How does a protein grip a surface where oily side chains sit among charged ones? Burying nonpolar groups is generally favorable, but a charge that loses its surrounding water needs a partner in return. A nanobody faces this problem on the DUF3606 domain-containing protein of Sphingobium herbicidovorans, at a site built from helices and a neighboring loop.

Target sequence: MASLNFRPTDENRAPPIPRDIKHVSLTSDLEVQYWSQRLQTSRRQLEEAVDRVGHNVKAVADYLDRNR

Starting nanobody: QVQLVESGGGLVQAGDSLTLSCAASGRTDYTQYMGWFRQHPGKEREFVASIDLVLDKLYYADSVKGRFTISRDDVKNMVYLQMNSLKPEDTAVYYCAALVGLRSPLRVESYNYWGQGTQVTVSS

All structures and binding effects here come from computation, and none from experiment. Residues are numbered sequentially along each chain, with no antibody numbering scheme, and CDR1 to CDR3 are the nanobody's binding loops. Each mutant is compared with the baseline, the best design up to that point.

## Mutant 1: V54F

The binder's V54, in CDR2, rests against target I21, R38 and V57. What happens when phenylalanine takes its place?

Prediction: Computed binding goes down, and the baseline stands. The mutant has no reliable placement on the target, so its contacts are unknown. A space that suits valine may be too tight for a ring.

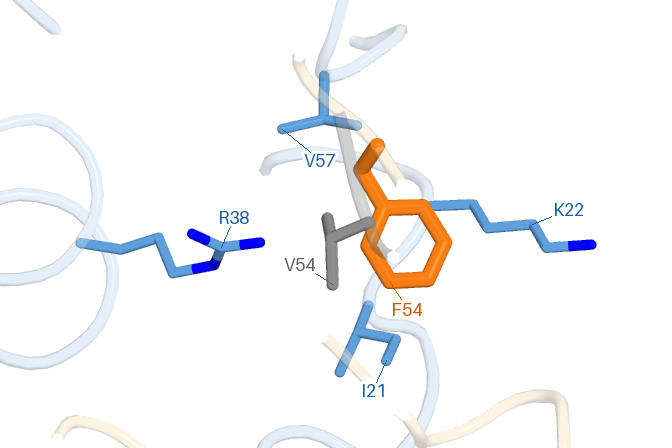
V54F near target I21, R38 and V57, with the old side chain gray, the new one orange and target residues blue. In every panel, a dashed line is a polar contact in that particular model; the text counts only contacts that most of the models share.

## Mutant 2: L55Y

Next along CDR2, L55 lies against target V57 and A61. How does tyrosine fare on this nonpolar patch?

Prediction: Predicted binding is greatly reduced, so leucine stays. No dependable binding arrangement emerges. The long, rigid ring plausibly fits these small helix residues less well than a branched aliphatic chain.

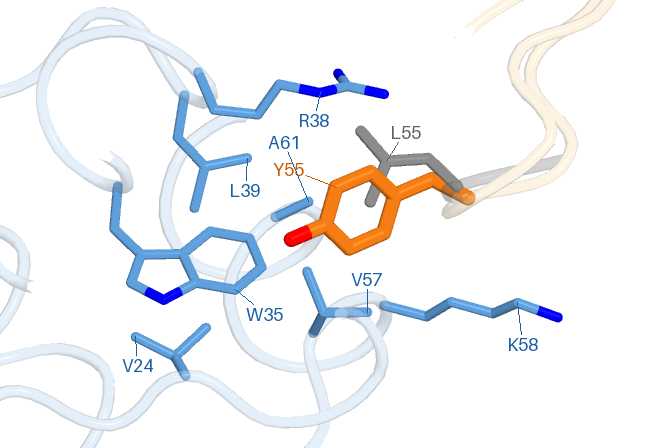
L55Y overlaid on the earlier pose, near target L39, V57, K58 and A61.

## Mutant 3: Y30L

In CDR1, Y30 leans on I17 of the target's loop. What does a change to leucine do?

Prediction: Computed binding goes up, and Y30L enters the baseline. L30 only grazes target I17, P18, R19 and I21. The nanobody shifts, bringing its L55 against target L39 and parting its V54 from target R38. The benefit may come from this reseating more than from leucine's own contacts.

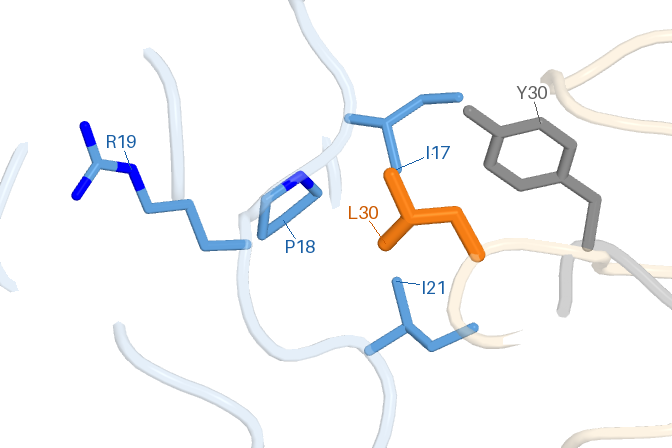
Y30L beside target I17, P18, R19 and I21.

## Mutant 4: D52E

The binder's D52, in CDR2, forms a salt bridge with target R38. How does glutamate, with the same charge, compare?

Prediction: Computed binding falls steeply, and aspartate is kept. The mutant's position on the target is uncertain. Since the charge is unchanged, geometry is the likely cause: an extra methylene may push the carboxylate past the spot where it pairs with arginine.

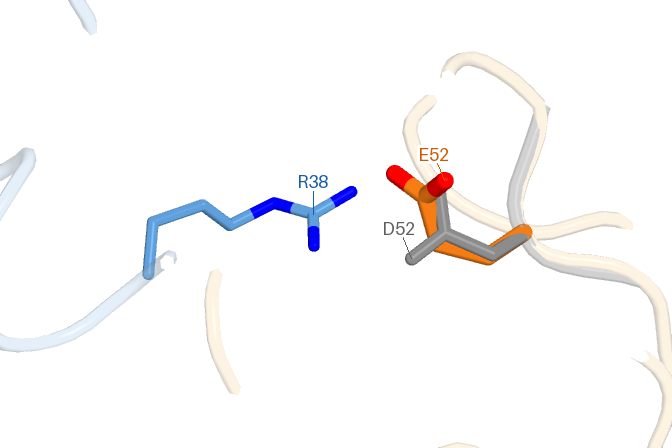
D52E overlaid on the earlier pose, with target R38.

## Mutant 5: Q32N

Q32 in CDR1 hydrogen-bonds to target Y34 and R38. What follows from shortening it to asparagine?

Prediction: Predicted binding is improved, and Q32N is carried forward. N32 keeps both partners, and the binder's L30 settles against target R19, although binder Y33 loses its packing with R38 and binder L55 leaves A61. A shorter amide may make the same bonds while giving up less flexibility.

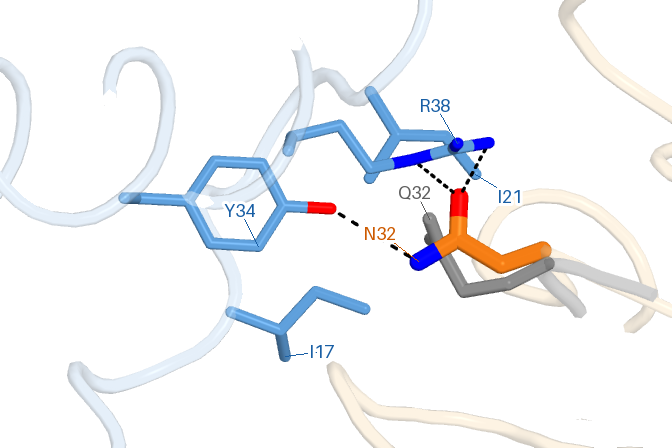
Q32N with target I17, I21, Y34 and R38.

## Mutant 6: L102Y

L102 in CDR3 nestles against target P15, Y34 and R38, and its backbone hydrogen-bonds to target T9. What is the effect of tyrosine here?

Prediction: The substitution brings a large drop in computed binding and is discarded. The complex cannot be modelled with confidence, but a broad ring may be the wrong shape for the hollow that leucine fills.

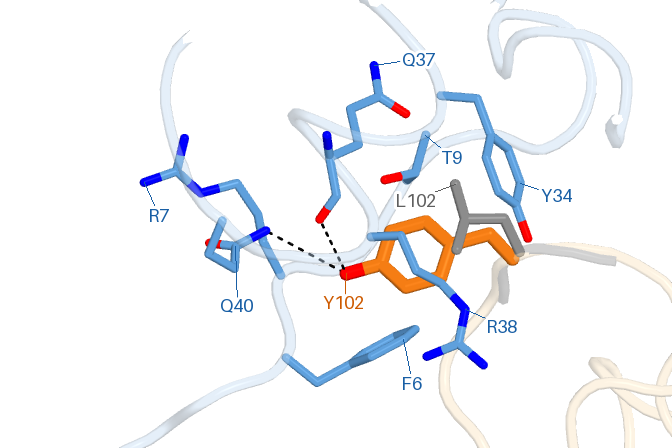
L102Y near target T9, Y34, Q37 and R38.

## Mutant 7: L102Q

Glutamine is close to leucine in size, but polar. How does it do in L102's place against target P15, Y34 and R38?

Prediction: Predicted binding is sharply reduced, leaving the baseline as it is. Again there is no trustworthy structure. Size alone seems insufficient, perhaps because an amide sheds water here without finding good hydrogen-bond partners.

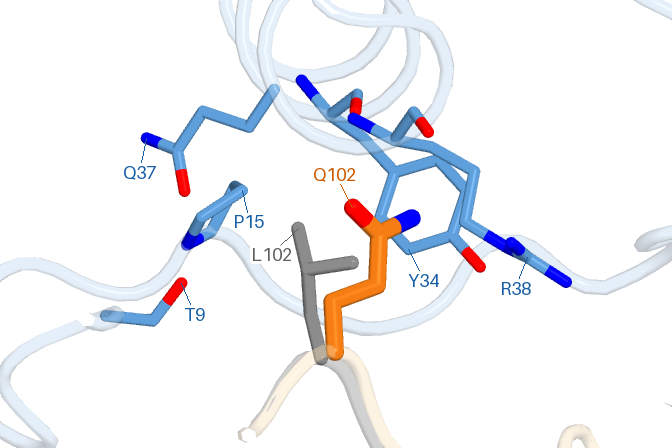
L102Q overlaid on the earlier pose, near target P15, Y34, Q37 and R38.

## Mutant 8: N32E

The binder's N32 hydrogen-bonds to target Y34 and the positively charged R38. What does a negatively charged glutamate do here?

Prediction: Computed binding goes down a long way, so asparagine remains. Yet E32 forms a salt bridge with R38, keeps the bond to Y34 and touches target I17, while the pose shifts and binder Y33 regains its packing with R38. These contacts do not explain the loss. Glutamine, of similar length, is tolerated, so the cost may lie in burying another negative charge by an arginine already paired with binder D52.

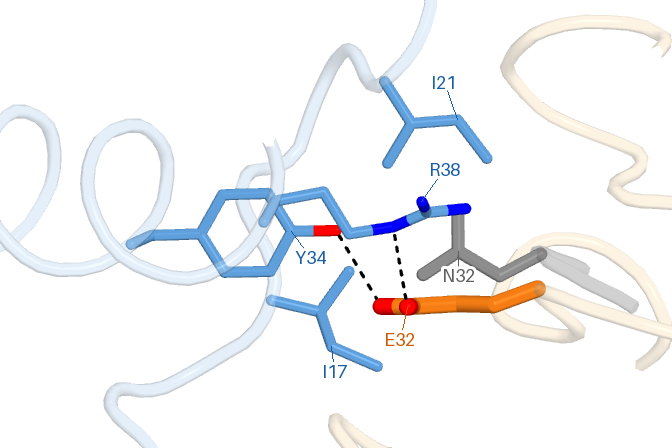
N32E with target I17, Y34 and R38.

## Mutant 9: N32W

What if the binder's N32, bonded to target Y34 and R38, becomes tryptophan?

Prediction: Predicted binding is much reduced, and the baseline holds. No convincing complex results. The bulky indole probably crowds the site and cannot reproduce the amide's hydrogen bonds.

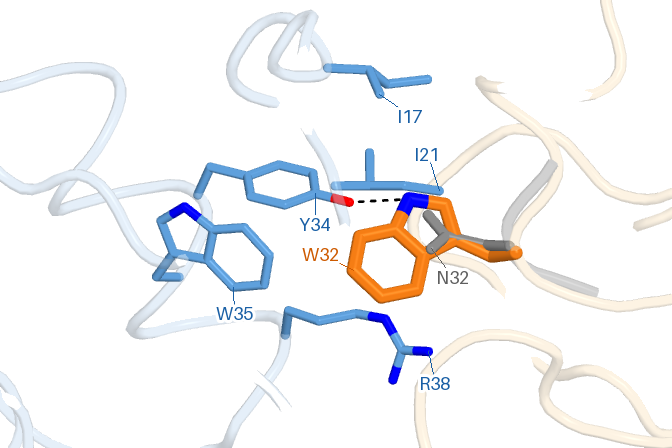
N32W among target I17, I21, Y34, W35 and R38.

## Mutant 10: S110G

S110 in CDR3 makes no lasting contact with the target. What comes of replacing it with glycine?

Prediction: Computed binding goes up, and S110G joins the baseline. G110 also stays clear of the target, but the pose shifts: binder N32 and Y33 now press against target R38, and binder L55 returns to A61. The effect is presumably indirect, with glycine's backbone freedom letting CDR3 settle differently.

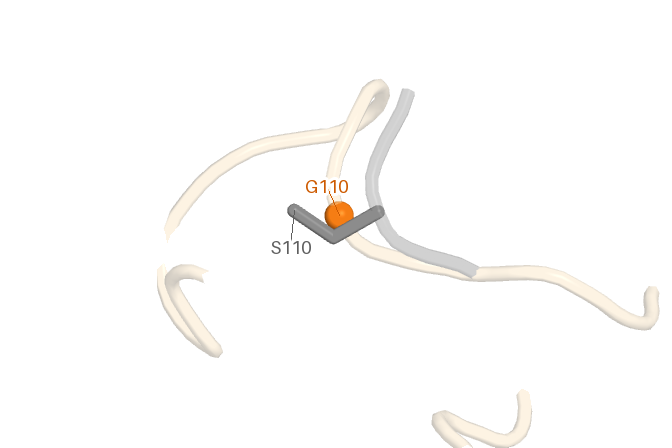
S110G, with no target residue near enough to draw.

## Mutant 11: L102I

The binder's L102 now touches target P15, Y34, Q37 and R38. How does its isomer, isoleucine, compare?

Prediction: Predicted binding is essentially unchanged, and the baseline keeps leucine. I102 loses P15 but holds Y34, Q37 and R38. Matching leucine's size and aliphatic character appears to matter more than where the chain branches.

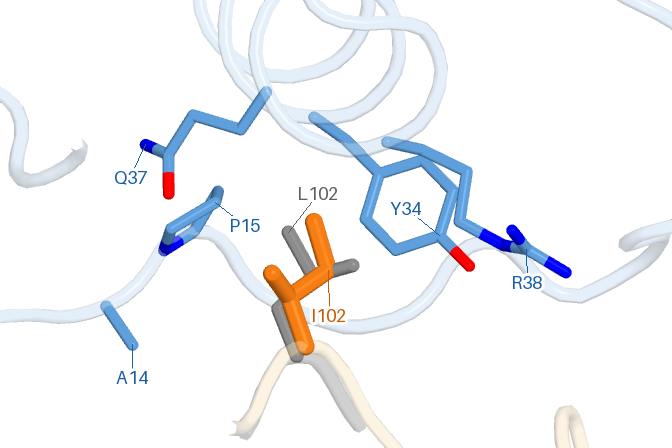
L102I with target P15, Y34, Q37 and R38.

## Mutant 12: L55F

The binder's L55 sits on target V57 and A61. What happens with phenylalanine, a ring without tyrosine's hydroxyl?

Prediction: Computed binding drops heavily, and leucine is retained. F55 spreads across target R38, L39, V57, K58 and A61, but the nanobody moves. Its D56 loses a salt bridge to K58, and its Y33 stops packing against R38. Taken with L55Y, this suggests that ring bulk displaces neighboring interactions.

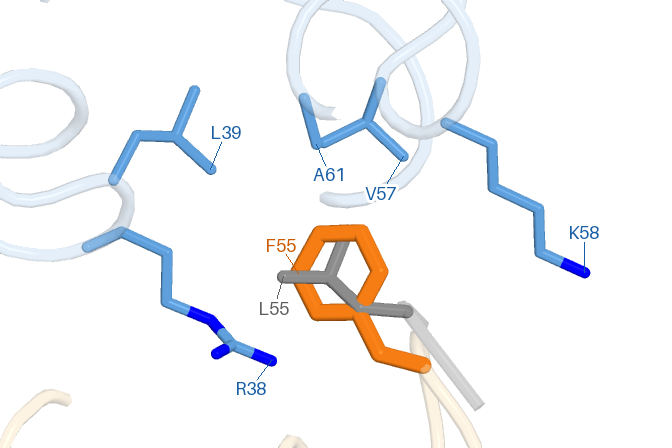
L55F with target R38, L39, V57, K58 and A61.

## Mutant 13: L102Y

With S110G in the baseline, L102 lies against target P15, Y34, Q37 and R38. How does tyrosine fare in this setting?

Prediction: Once more predicted binding is greatly reduced, and the substitution is dropped. Y102 keeps only Q37, and a new contact between binder Y59 and target L4 does not compensate. The ring apparently cannot sit where leucine does.

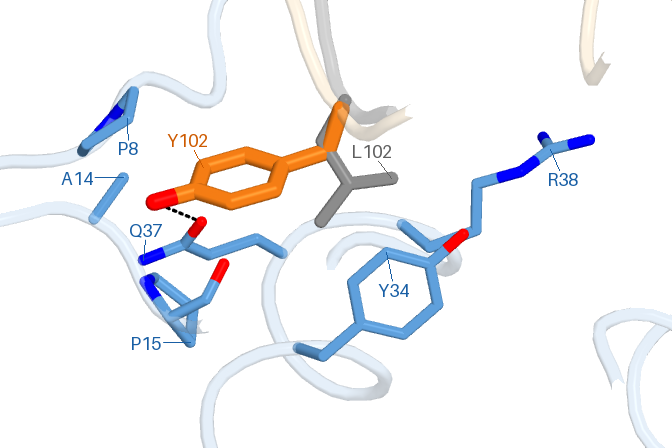
L102Y near target P15, Y34, Q37 and R38.

## Mutant 14: L102R

What does a long, positively charged arginine do in place of the binder's L102, against target P15, Y34, Q37 and R38?

Prediction: Computed binding goes far down, so L102 stays. The nanobody adopts a different pose, in which R102 touches target L39 and forms a salt bridge with D65, but lies near the like charge of R68. The original hollow, bordered by R38, probably disfavors another cation.

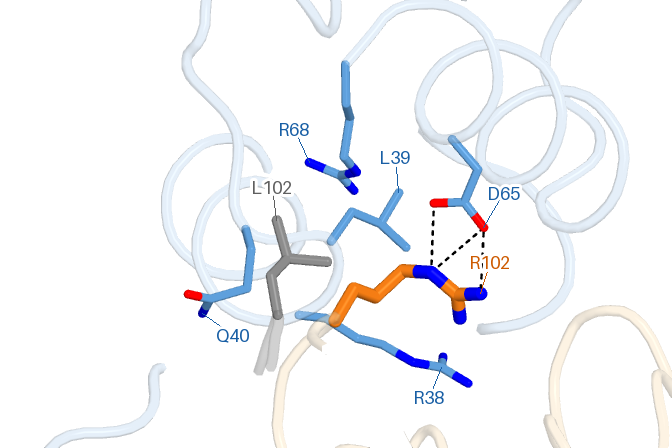
L102R with the old binder overlaid on the new pose, near target L39, D65 and R68.

## Mutant 15: G101S

G101 in CDR3 just brushes target I17. What is the result of giving it serine's small side chain?

Prediction: A large loss in computed binding keeps glycine in place. S101 still only brushes I17, but the adjacent L102 loses target P15. That alone is unlikely to explain the result, since L102I loses P15 at no clear cost. The loop may need a backbone shape that glycine adopts more easily.

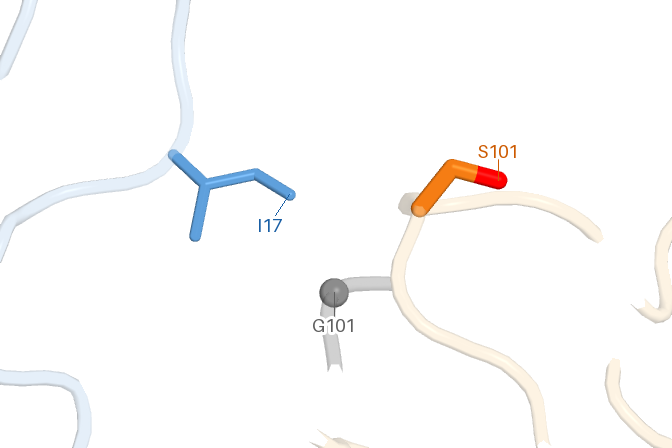
G101S beside target I17.

## Mutant 16: R103G

R103 in CDR3 has no persistent partner on the target. How does the design respond to glycine here?

Prediction: Predicted binding is improved, and R103G is adopted. G103 makes no stable contact either, so the contacts offer no explanation. Removing a positive charge near an arginine-bearing site could help, as could loosening the backbone beside L102.

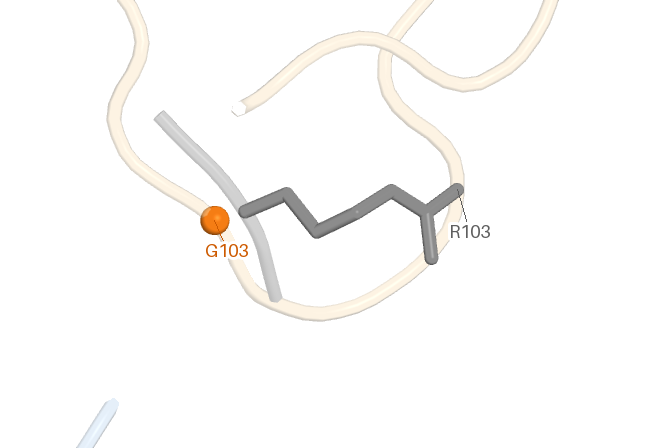
R103G, with no target residue within drawing range.

## Mutant 17: L102F

Now flanked by glycines, the binder's L102 still meets target P15, Y34, Q37 and R38. What does phenylalanine do here?

Prediction: Computed binding goes down sharply, and leucine remains. F102 touches target A14, P15 and Q37 but loses Y34 and R38. As with tyrosine, ring shape is the likely obstacle, so being nonpolar is not enough.

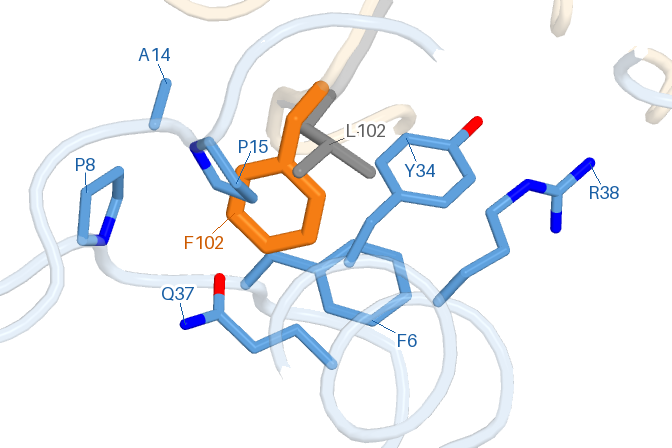
L102F with the old binder overlaid on the new pose, near target A14, P15, Y34, Q37 and R38.

## What this target wants

The best design is Y30L + Q32N + R103G + S110G. Its predicted binding is greatly improved over the start, and its interface is modelled with confidence.

Final nanobody: QVQLVESGGGLVQAGDSLTLSCAASGRTDLTNYMGWFRQHPGKEREFVASIDLVLDKLYYADSVKGRFTISRDDVKNMVYLQMNSLKPEDTAVYYCAALVGLGSPLRVEGYNYWGQGTQVTVSS

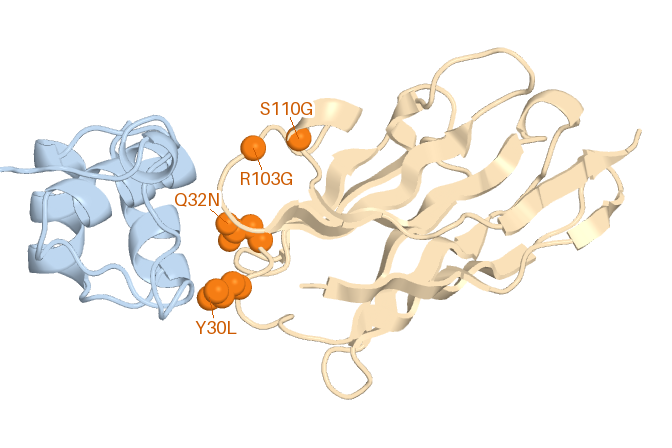
The whole final complex, with the target pale blue, the binder pale orange and side chains that differ from the start as orange spheres.

The predictions favor a binder organized around target R38. Binder D52 supplies a short acid for the salt bridge, Y33 hydrogen-bonds and packs against the arginine, and a small neutral amide at position 32 bonds to both R38 and target Y34.

Around this polar center, they favor compact aliphatic side chains: binder L30 on target I17, V54 on I21 and V57, L55 on V57, K58 and A61, and leucine or isoleucine at 102 against Y34, Q37 and R38. Binder D56 and K57 form salt bridges with target K58 and D65, though neither is tested by substitution. Glycine is preferred at CDR3 positions 101, 103 and 110, probably for indirect reasons.

The predictions disfavor aromatic rings at binder positions 32, 54, 55 and 102, glutamate at 32 or 52, glutamine or arginine at 102, and serine at 101. On this surface, a well-fitting side chain appears to count for more than a bigger one or an extra salt bridge.